# Fitting a nanobody to an ABM domain

A binder at this site must bury greasy side chains while satisfying the charged and polar groups around them. The target, an ABM domain-containing protein from Pseudomonadota, presents leucine, valine and phenylalanine among glutamates and glutamines. The structures and outcomes here are computed, so any effect on binding, however believable, remains a prediction.

Target sequence: MKHLIVSYAIKPDLVEENARLIRAVFDELNAQSPKGLRYAALRDDNGRFVHIVEQADGAPGLEEHASFRAFQKSFGDRCSARPEVRELAIIGAYAMMQDAAEYPAAG

Starting nanobody: QVQLVESGGALVQPGGSLRLSCAASGFSFSFFGSRWYRQAPGKEREWVAGMSSNGARTSYEDSVKGRFTISRDDARNTVYLQMNSLKPEDTAVYYCNVLAFGNYWGQGTQVTVSS

Predicted starting complex, target first:
């Protein structure tokens, strides 16, 4: 298991477009349910985004998904500053990032 | 921060071989696919070869198939391009590329194939 954190700020005019592109990625991932990938994306009110990616050794990465490639297209042009990308070692995690989408949505 | 540094470019004779290296810092190549591009004088940068993040898929531009091989050493966090049977038309600056959260390029390494 490898862990990556990405942090960046998006130009104010493009914040909602960036969020839309990210949402399309999660729509595809939730539909396909790929193995060996856990992924969360977070934003604040000021156009800053954080992505947390956990990837099993040998698993296909995010680049295998058309929606992620679409998100990456012109990504640098949307950023107001260079993204910070860091590979990290996990110390621990507890019940993080659960939301209603992890439960049956429709009875 | 993500940095990519190419090395190994040289002057070689037609029919010769050369291995290019691309060392990464700031992340592991196993997170994102890697690609080699090249740019000859007066021409647009063109894709040469690619490898998926897990290394399971490799692909090549038609003119280099059978002559060039992309590979990776995860322990050294380095991607290679082995170039065999070199031709004058392979003369170019070769660039390592990763498309991740950002489109990252190295500075390039010059390959010249001439007698």
């Amino acid at each position: 298991m490898k862990h990556l954190i990405v942090s960046y700020a998006i130009k104010p005019d493009l914040v909602e477009e960036n969020a839309r592109l990210i949402r399309a990625v999660f729509d595809e991932l939730n539909a396909q349910s790929p193995k060996g990938l856990r992924y969360a994306a977070l934003r604040d009110d000021n156009g800053r985004f954080v992505h947390i990616v956990e990837q099993a050794d040998g698993a296909p990465g995010l680049e295998e998904h058309a929606s992620f490639r679409a998100f990456q297209k012109s990504f640098g042009d949307r950023c107001s500053a260079r993204p910070e990308v860091r590979e990290l070692a996990i110390i621990g995690a507890y019940a993080m990032m659960q939301d209603a989408a992890e439960y049956p949505a429709a009875g | 921060q993500v940095q990519l540094v190419e090395s190994g470019g040289a002057l070689v004779q037609p029919g010769g071989s050369l291995r290019l290296s691309c060392a990464a810092s700031g992340f592991s190549f196993s997170f994102f696919g890697s690609r080699w591009y090249r740019q000859a004088p007066g021409k647009e940068r063109e894709w040469v070869a690619g490898m998926s993040s897990n290394g399971a898929r490799t692909s090549y531009e038609d003119s280099v198939k059978g002559r060039f091989t992309i590979s990776r050493d995860d322990a050294r966090n380095t991607v290679y391009l082995q170039m065999n049977s070199l031709k004058p038309e392979d003369t170019a600056v070769y660039y390592c590329n990763v498309l991740a959260f950002g489109n990252y390029w190295g500075q390039g390494t010059q390959v010249t194939v001439s007698s």

Numbering is sequential along each chain, with no antibody scheme. Replacements are always in the nanobody, and each variant is compared with its parent, the best design so far.

## Contacts across the CDR loops

Q: Ser53 in CDR2 hydrogen-bonds to the target's Glu63 and Gly61 backbone. What happens on changing serine 53 to lysine?

A: The variant ranks far lower and has no reliable pose. Lysine could in principle pair with glutamate, but it is probably too long for this spot.

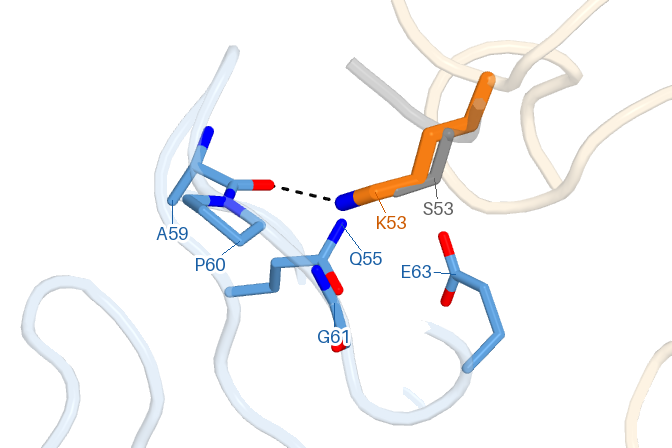
Serine 53 to lysine near the target's Gly61 and Glu63, with the old side chain gray, the new one orange and the target blue. Each close-up shows one of several predicted models, with close polar atoms joined by dashes; the description keeps to bonds found in a majority of the models.

Q: Ser28 in CDR1 hydrogen-bonds to the target's Glu87, while in CDR3 Leu99 rests against its Gln72 and the Ala100 backbone bonds to that glutamine. What about serine 28 to aspartate, leucine 99 to aspartate and alanine 100 to serine together?

A: The calculation strongly disfavors them and settles on no pose. Asp28 may repel Glu87, and Asp99 puts charge at a packing contact, but the effects cannot be separated.

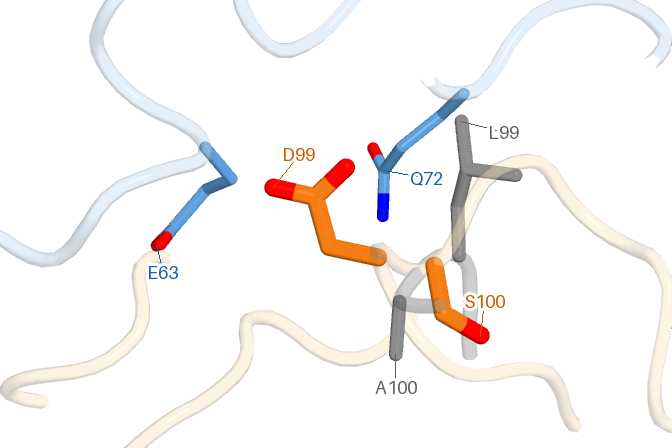
Leucine 99 to aspartate and alanine 100 to serine, overlaid on the parent's pose with the target's Glu63 and Gln72.

Q: Ser30 in CDR1 bonds to the target's Lys2 and Gln55, and Ser53 to its Gly61 and Glu63. Phe101 in CDR3 nestles among its Val6, His51, Phe68, Phe71 and Phe75. How do serine 30 to threonine, serine 53 to lysine and phenylalanine 101 to serine fare?

A: They rank far lower, without a dependable pose. Lys53 alone already does this, so the other replacements cannot be judged, though serine would presumably leave the aromatic pocket unfilled.

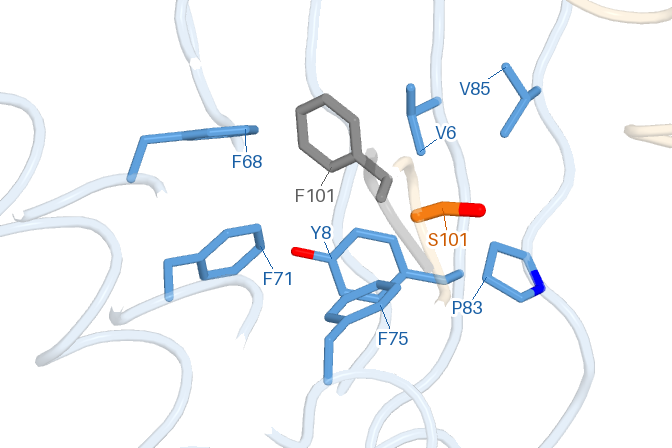
Phenylalanine 101 to serine, overlaid on the parent's pose with the target's Val6, Phe68, Phe71 and Phe75.

Q: Phe31 in CDR1 lies across the target's strand residues Lys2, His3, Leu4, Gln55 and Glu87. What does phenylalanine 31 to tryptophan do?

A: It ranks higher and becomes the parent. Trp31 keeps those contacts, reaches Val53 and hydrogen-bonds to Glu87. Nearby, the nanobody's Phe27 now leans on Glu87, while Ser30 stops packing against Lys2. Indole likely suits this mixed surface because it combines a broad face with an NH donor.

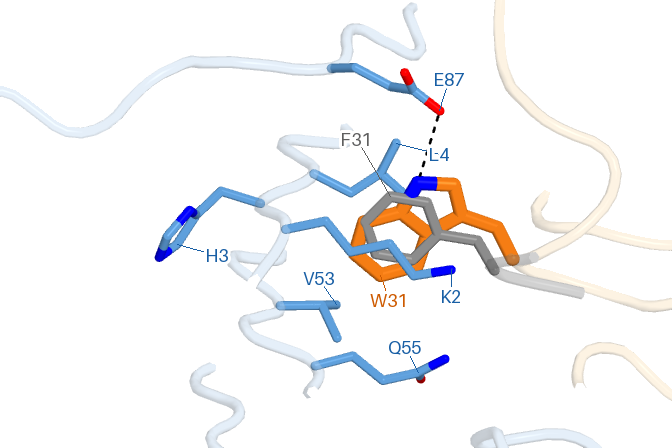
Phenylalanine 31 to tryptophan among the target's Lys2, Leu4, Val53, Gln55 and Glu87.

## The rim and the aromatic pocket

Q: Gly26 in CDR1 grazes the target's Val85, Arg57 in CDR2 forms a salt bridge with its Glu64, and Tyr104 in CDR3 skims its Arg82, Pro83 and Val85. What follows from glycine 26 to valine, arginine 57 to tyrosine and tyrosine 104 to arginine?

A: The set is heavily disfavored, and its placement is uncertain. Valine may strain the loop, or Arg104 may repel the target's Arg82. Tyr57 also cannot form a salt bridge, but no single cause is isolated.

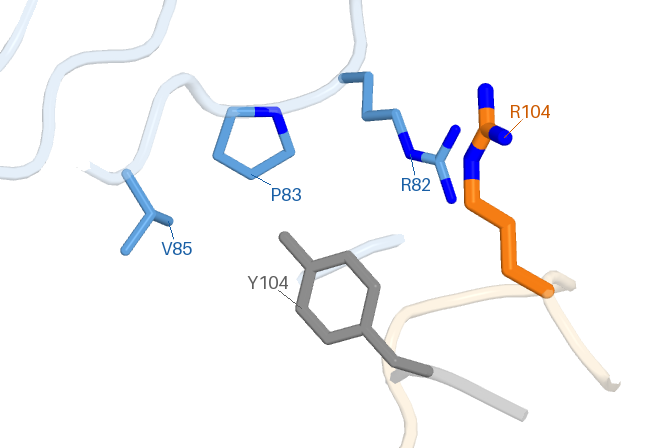
Tyrosine 104 to arginine, overlaid on the parent's pose with the target's Arg82, Pro83 and Val85.

Q: Ser53 still bonds to the target's Gly61 and Glu63. How does serine 53 to arginine compare?

A: It ranks far below the parent, with no trustworthy pose. As with lysine, crowding against the target's loop probably outweighs any attraction to Glu63.

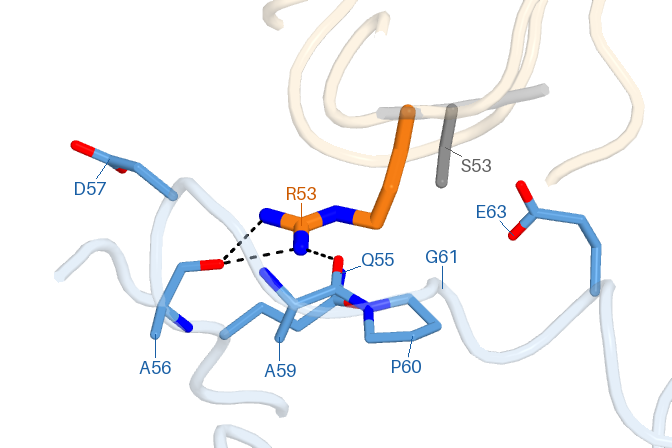
Serine 53 to arginine beside the target's Ala59, Pro60, Gly61 and Glu63.

Q: Phe101 occupies the pocket lined by the target's Val6, His51, Phe68, Phe71 and Phe75. What is the effect of phenylalanine 101 to tryptophan?

A: The ranking is about level, and the parent stays. Trp101 adds contacts with the target's Tyr8 and Leu62, but the nanobody's Phe32 loses its packing on Phe68. The pocket seems to accept either ring, with gains and losses perhaps cancelling.

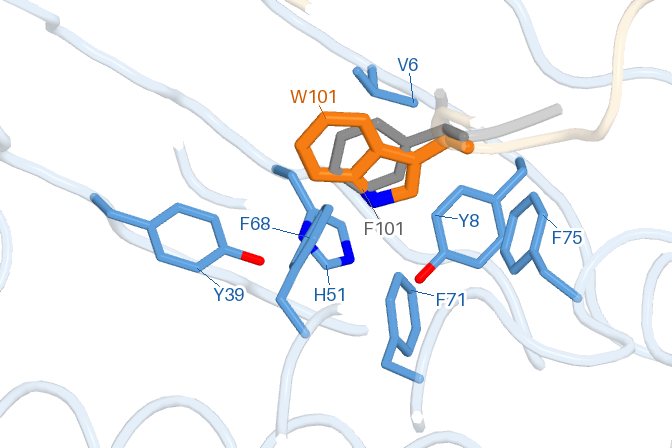
Phenylalanine 101 to tryptophan amid the target's Val6, Tyr8, His51, Phe68, Phe71 and Phe75.

## CDR1 and its neighbors

Q: Ser30 hydrogen-bonds to the target's Lys2, Phe32 in CDR1 presses on its Leu4 and Phe68, and the Ala100 backbone bonds to its Gln72. What about serine 30 to aspartate, phenylalanine 32 to valine and alanine 100 to glycine?

A: This variant ranks much lower and sits differently on the target. Asp30 only brushes Arg82, Val32 makes no stable contact, and Gly100 skims Leu4, Val6 and Val85. Lost aromatic packing and a looser CDR3 may both contribute.

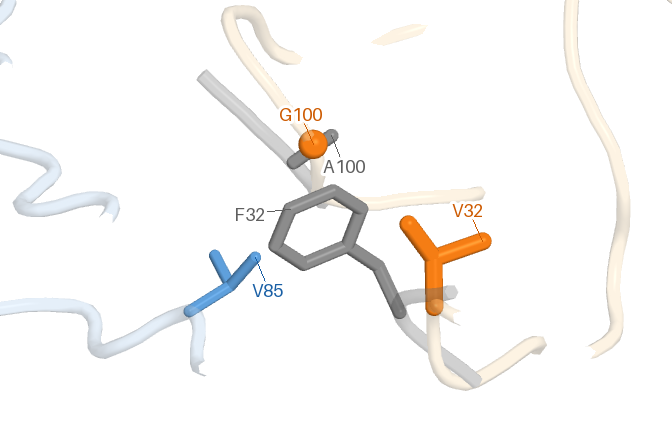
Phenylalanine 32 to valine and alanine 100 to glycine, with the target's Val85 and the parent overlaid on the variant's pose.

Q: Phe27 in CDR1 leans on the target's Glu87, Ser30 bonds to its Lys2, and Asn103 in CDR3 has no lasting contact. How do phenylalanine 27 to tryptophan, serine 30 to threonine and asparagine 103 to aspartate fare?

A: The calculation favors them, and all three are carried forward. Trp27 covers Val85 as well as Glu87, Thr30 only grazes Lys2 and Gln55, and Asp103 stays clear. The nanobody's Ser28 also loses its side-chain bond to Glu87. Wider ring packing may outweigh the lost hydrogen bonds, though the credit belongs to the set.

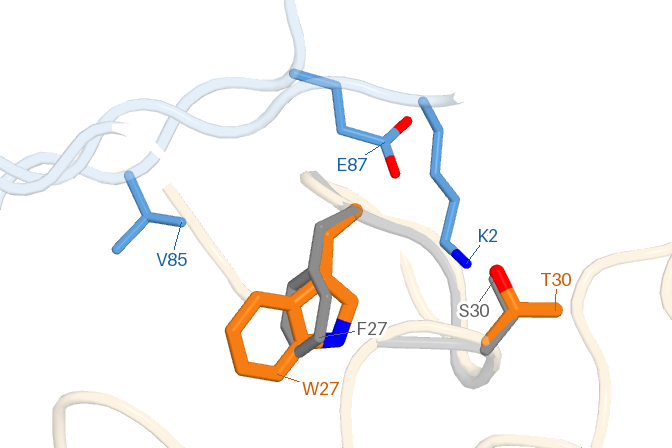
Phenylalanine 27 to tryptophan and serine 30 to threonine near the target's Lys2, Val85 and Glu87.

Q: Ser34 in CDR1 makes no stable contact with the target. What does serine 34 to threonine do?

A: The ranking hardly moves, and serine is retained. Thr34 also stays off the target, so its extra methyl group apparently has little to act on.

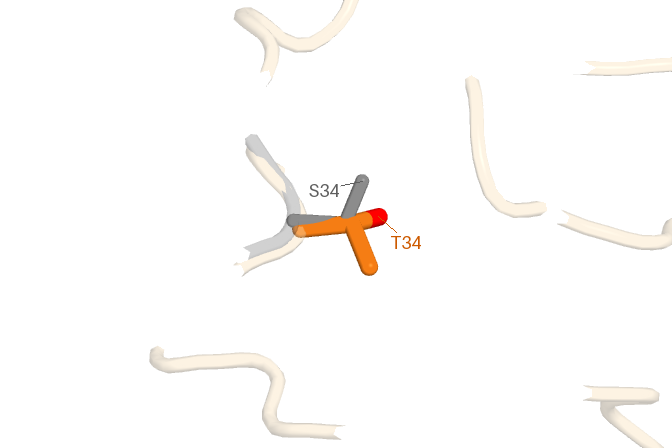
Serine 34 to threonine, with no target residue near enough to draw.

Q: Gly33 in CDR1 brushes the target's Glu63, Ser53 bonds to that glutamate, and Tyr104 skims the target's Pro83 and Val85. What comes of glycine 33 to aspartate, serine 53 to asparagine and tyrosine 104 to lysine?

A: They are strongly disfavored, and no convincing pose emerges. Asp33 would bring negative charge next to Glu63, and Asn53 may crowd its site, but neither is tested alone.

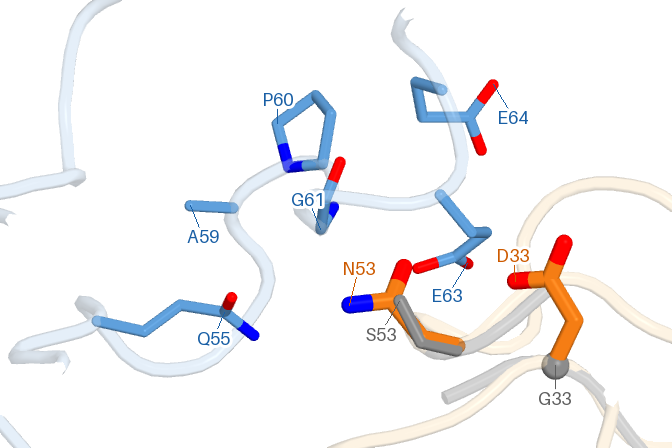
Glycine 33 to aspartate and serine 53 to asparagine, overlaid on the parent's pose with the target's Gly61, Glu63 and Glu64.

## CDR3 against the helix

Q: Gly102 in CDR3 lightly touches the target's Phe75. What happens with glycine 102 to arginine?

A: The variant falls far lower in rank and cannot be placed reliably. The loop may need glycine's flexibility, or a long cation may fit poorly near the target's Phe75 and Arg82.

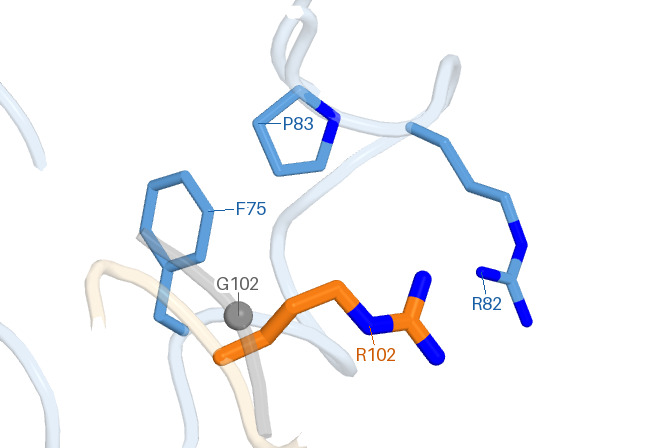
Glycine 102 to arginine near the target's Phe75, Arg82 and Pro83.

Q: Leu99 packs against the target's Gln72 and bonds to it through the backbone, Phe101 fills the aromatic pocket, and Gly102 borders the target's Phe75. What about leucine 99 to asparagine, phenylalanine 101 to isoleucine and glycine 102 to serine?

A: The calculation disfavors this by a wide margin and finds no clear pose. Isoleucine is hydrophobic but may fill the pocket less well than a flat ring. Either neighboring replacement could also be responsible.

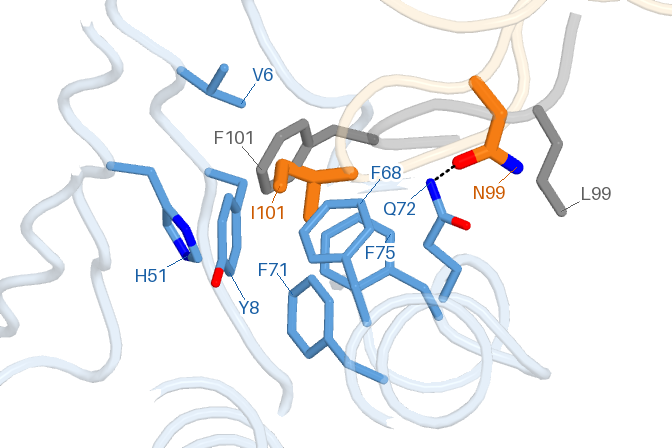
Leucine 99 to asparagine and phenylalanine 101 to isoleucine by the target's Val6, Phe68, Phe71, Gln72 and Phe75.

## Polar contacts of CDR1 and CDR2

Q: Asn54 in CDR2 rests on the target's Gly58 and Ala59 and hydrogen-bonds to the Gly58 backbone. How does asparagine 54 to histidine fare?

A: It ranks lower. His54 lies against Gly58 and Pro60 without that hydrogen bond, which suggests that the compact amide better matches this exposed backbone.

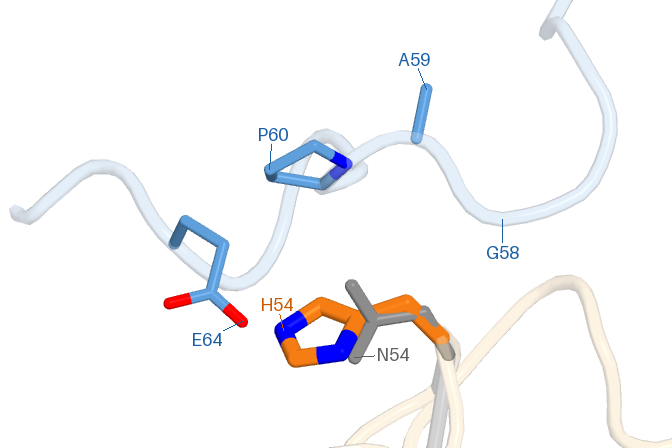
Asparagine 54 to histidine beside the target's Gly58, Ala59 and Pro60.

Q: Trp31 covers the target's Lys2, His3, Leu4, Val53, Gln55 and Glu87, and hydrogen-bonds to Glu87. What does tryptophan 31 to tyrosine do?

A: Tyrosine is disfavored. It keeps the hydrogen bond and the packing on Lys2, Leu4 and Glu87, but loses His3, Val53 and Gln55. A donor alone seems insufficient, and tryptophan's breadth probably matters.

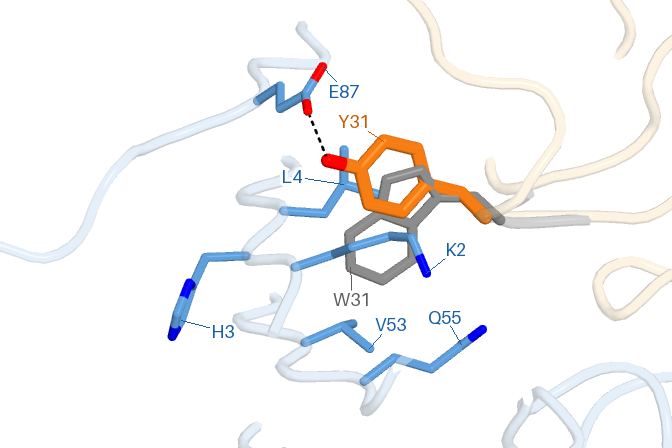
Tryptophan 31 to tyrosine among the target's Lys2, His3, Leu4, Val53, Gln55 and Glu87.

Q: Arg57 forms a salt bridge with the target's Glu64. What follows from arginine 57 to histidine?

A: The two rank about equally, and arginine stays. His57 makes only glancing contact with Glu64, so the bridge seems to add little, perhaps because water competes for both charges.

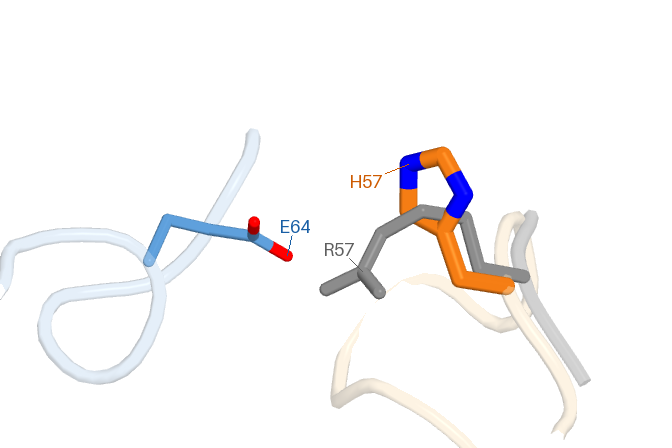
Arginine 57 to histidine next to the target's Glu64.

Q: Gly33 only brushes the target's Glu63. What is the effect of glycine 33 to asparagine?

A: The variant ranks higher and is kept. Asn33 packs against Glu63 and bonds to it through the backbone. The nanobody's Arg35 gains a salt bridge to Glu63, and its Phe101 backbone bonds to Gln72. Meanwhile, Ser53 releases Glu63 and Phe32 leaves Phe68. A neutral side chain at 33 appears to give Glu63 better partners without the repulsion expected from aspartate.

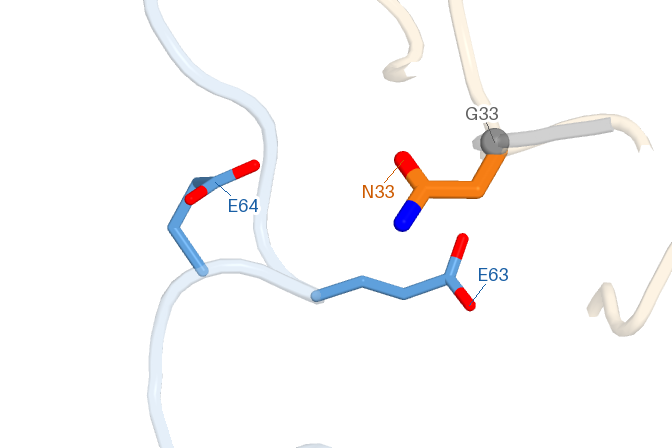
Glycine 33 to asparagine near the target's Glu63 and Glu64.

## What the site asks of a binder

The best design carries Trp27, Thr30, Trp31, Asn33 and Asp103. It ranks far higher than the starting nanobody, and its interface is predicted with confidence.

Final nanobody: QVQLVESGGALVQPGGSLRLSCAASGWSFTWFNSRWYRQAPGKEREWVAGMSSNGARTSYEDSVKGRFTISRDDARNTVYLQMNSLKPEDTAVYYCNVLAFGDYWGQGTQVTVSS

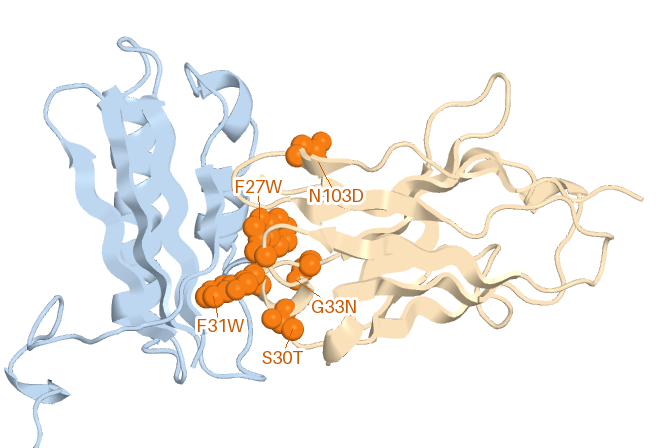
The final complex, with the target pale blue, the nanobody pale orange and side chains that differ from the start as orange spheres.

On the target's strands, the predictions favor a broad ring with a donor at nanobody position 31, where tryptophan outranks phenylalanine and tyrosine. Around it, Phe32 covers the target's Leu4, the Ser28 backbone bonds to Glu87, and Trp27, favored only as part of a set, covers Val85. The target's aromatic pocket takes phenylalanine or tryptophan at 101, with Leu99 alongside against Gln72.

Near the target's loop and Glu63, the predictions favor neutral amides at 33 and 54, with Arg35 supplying the countercharge. Serine is the safest choice at 53, probably for its small size, since its bonds to Glu63 are dispensable. Positions 34 and 57 tolerate threonine and histidine, respectively.

The calculation argues against lysine or arginine at 53, arginine at 102 and histidine at 54. With less certainty, because these replacements occur only in combinations, it also discourages removing the rings at 32 and 101 or placing aspartate beside the target's glutamates.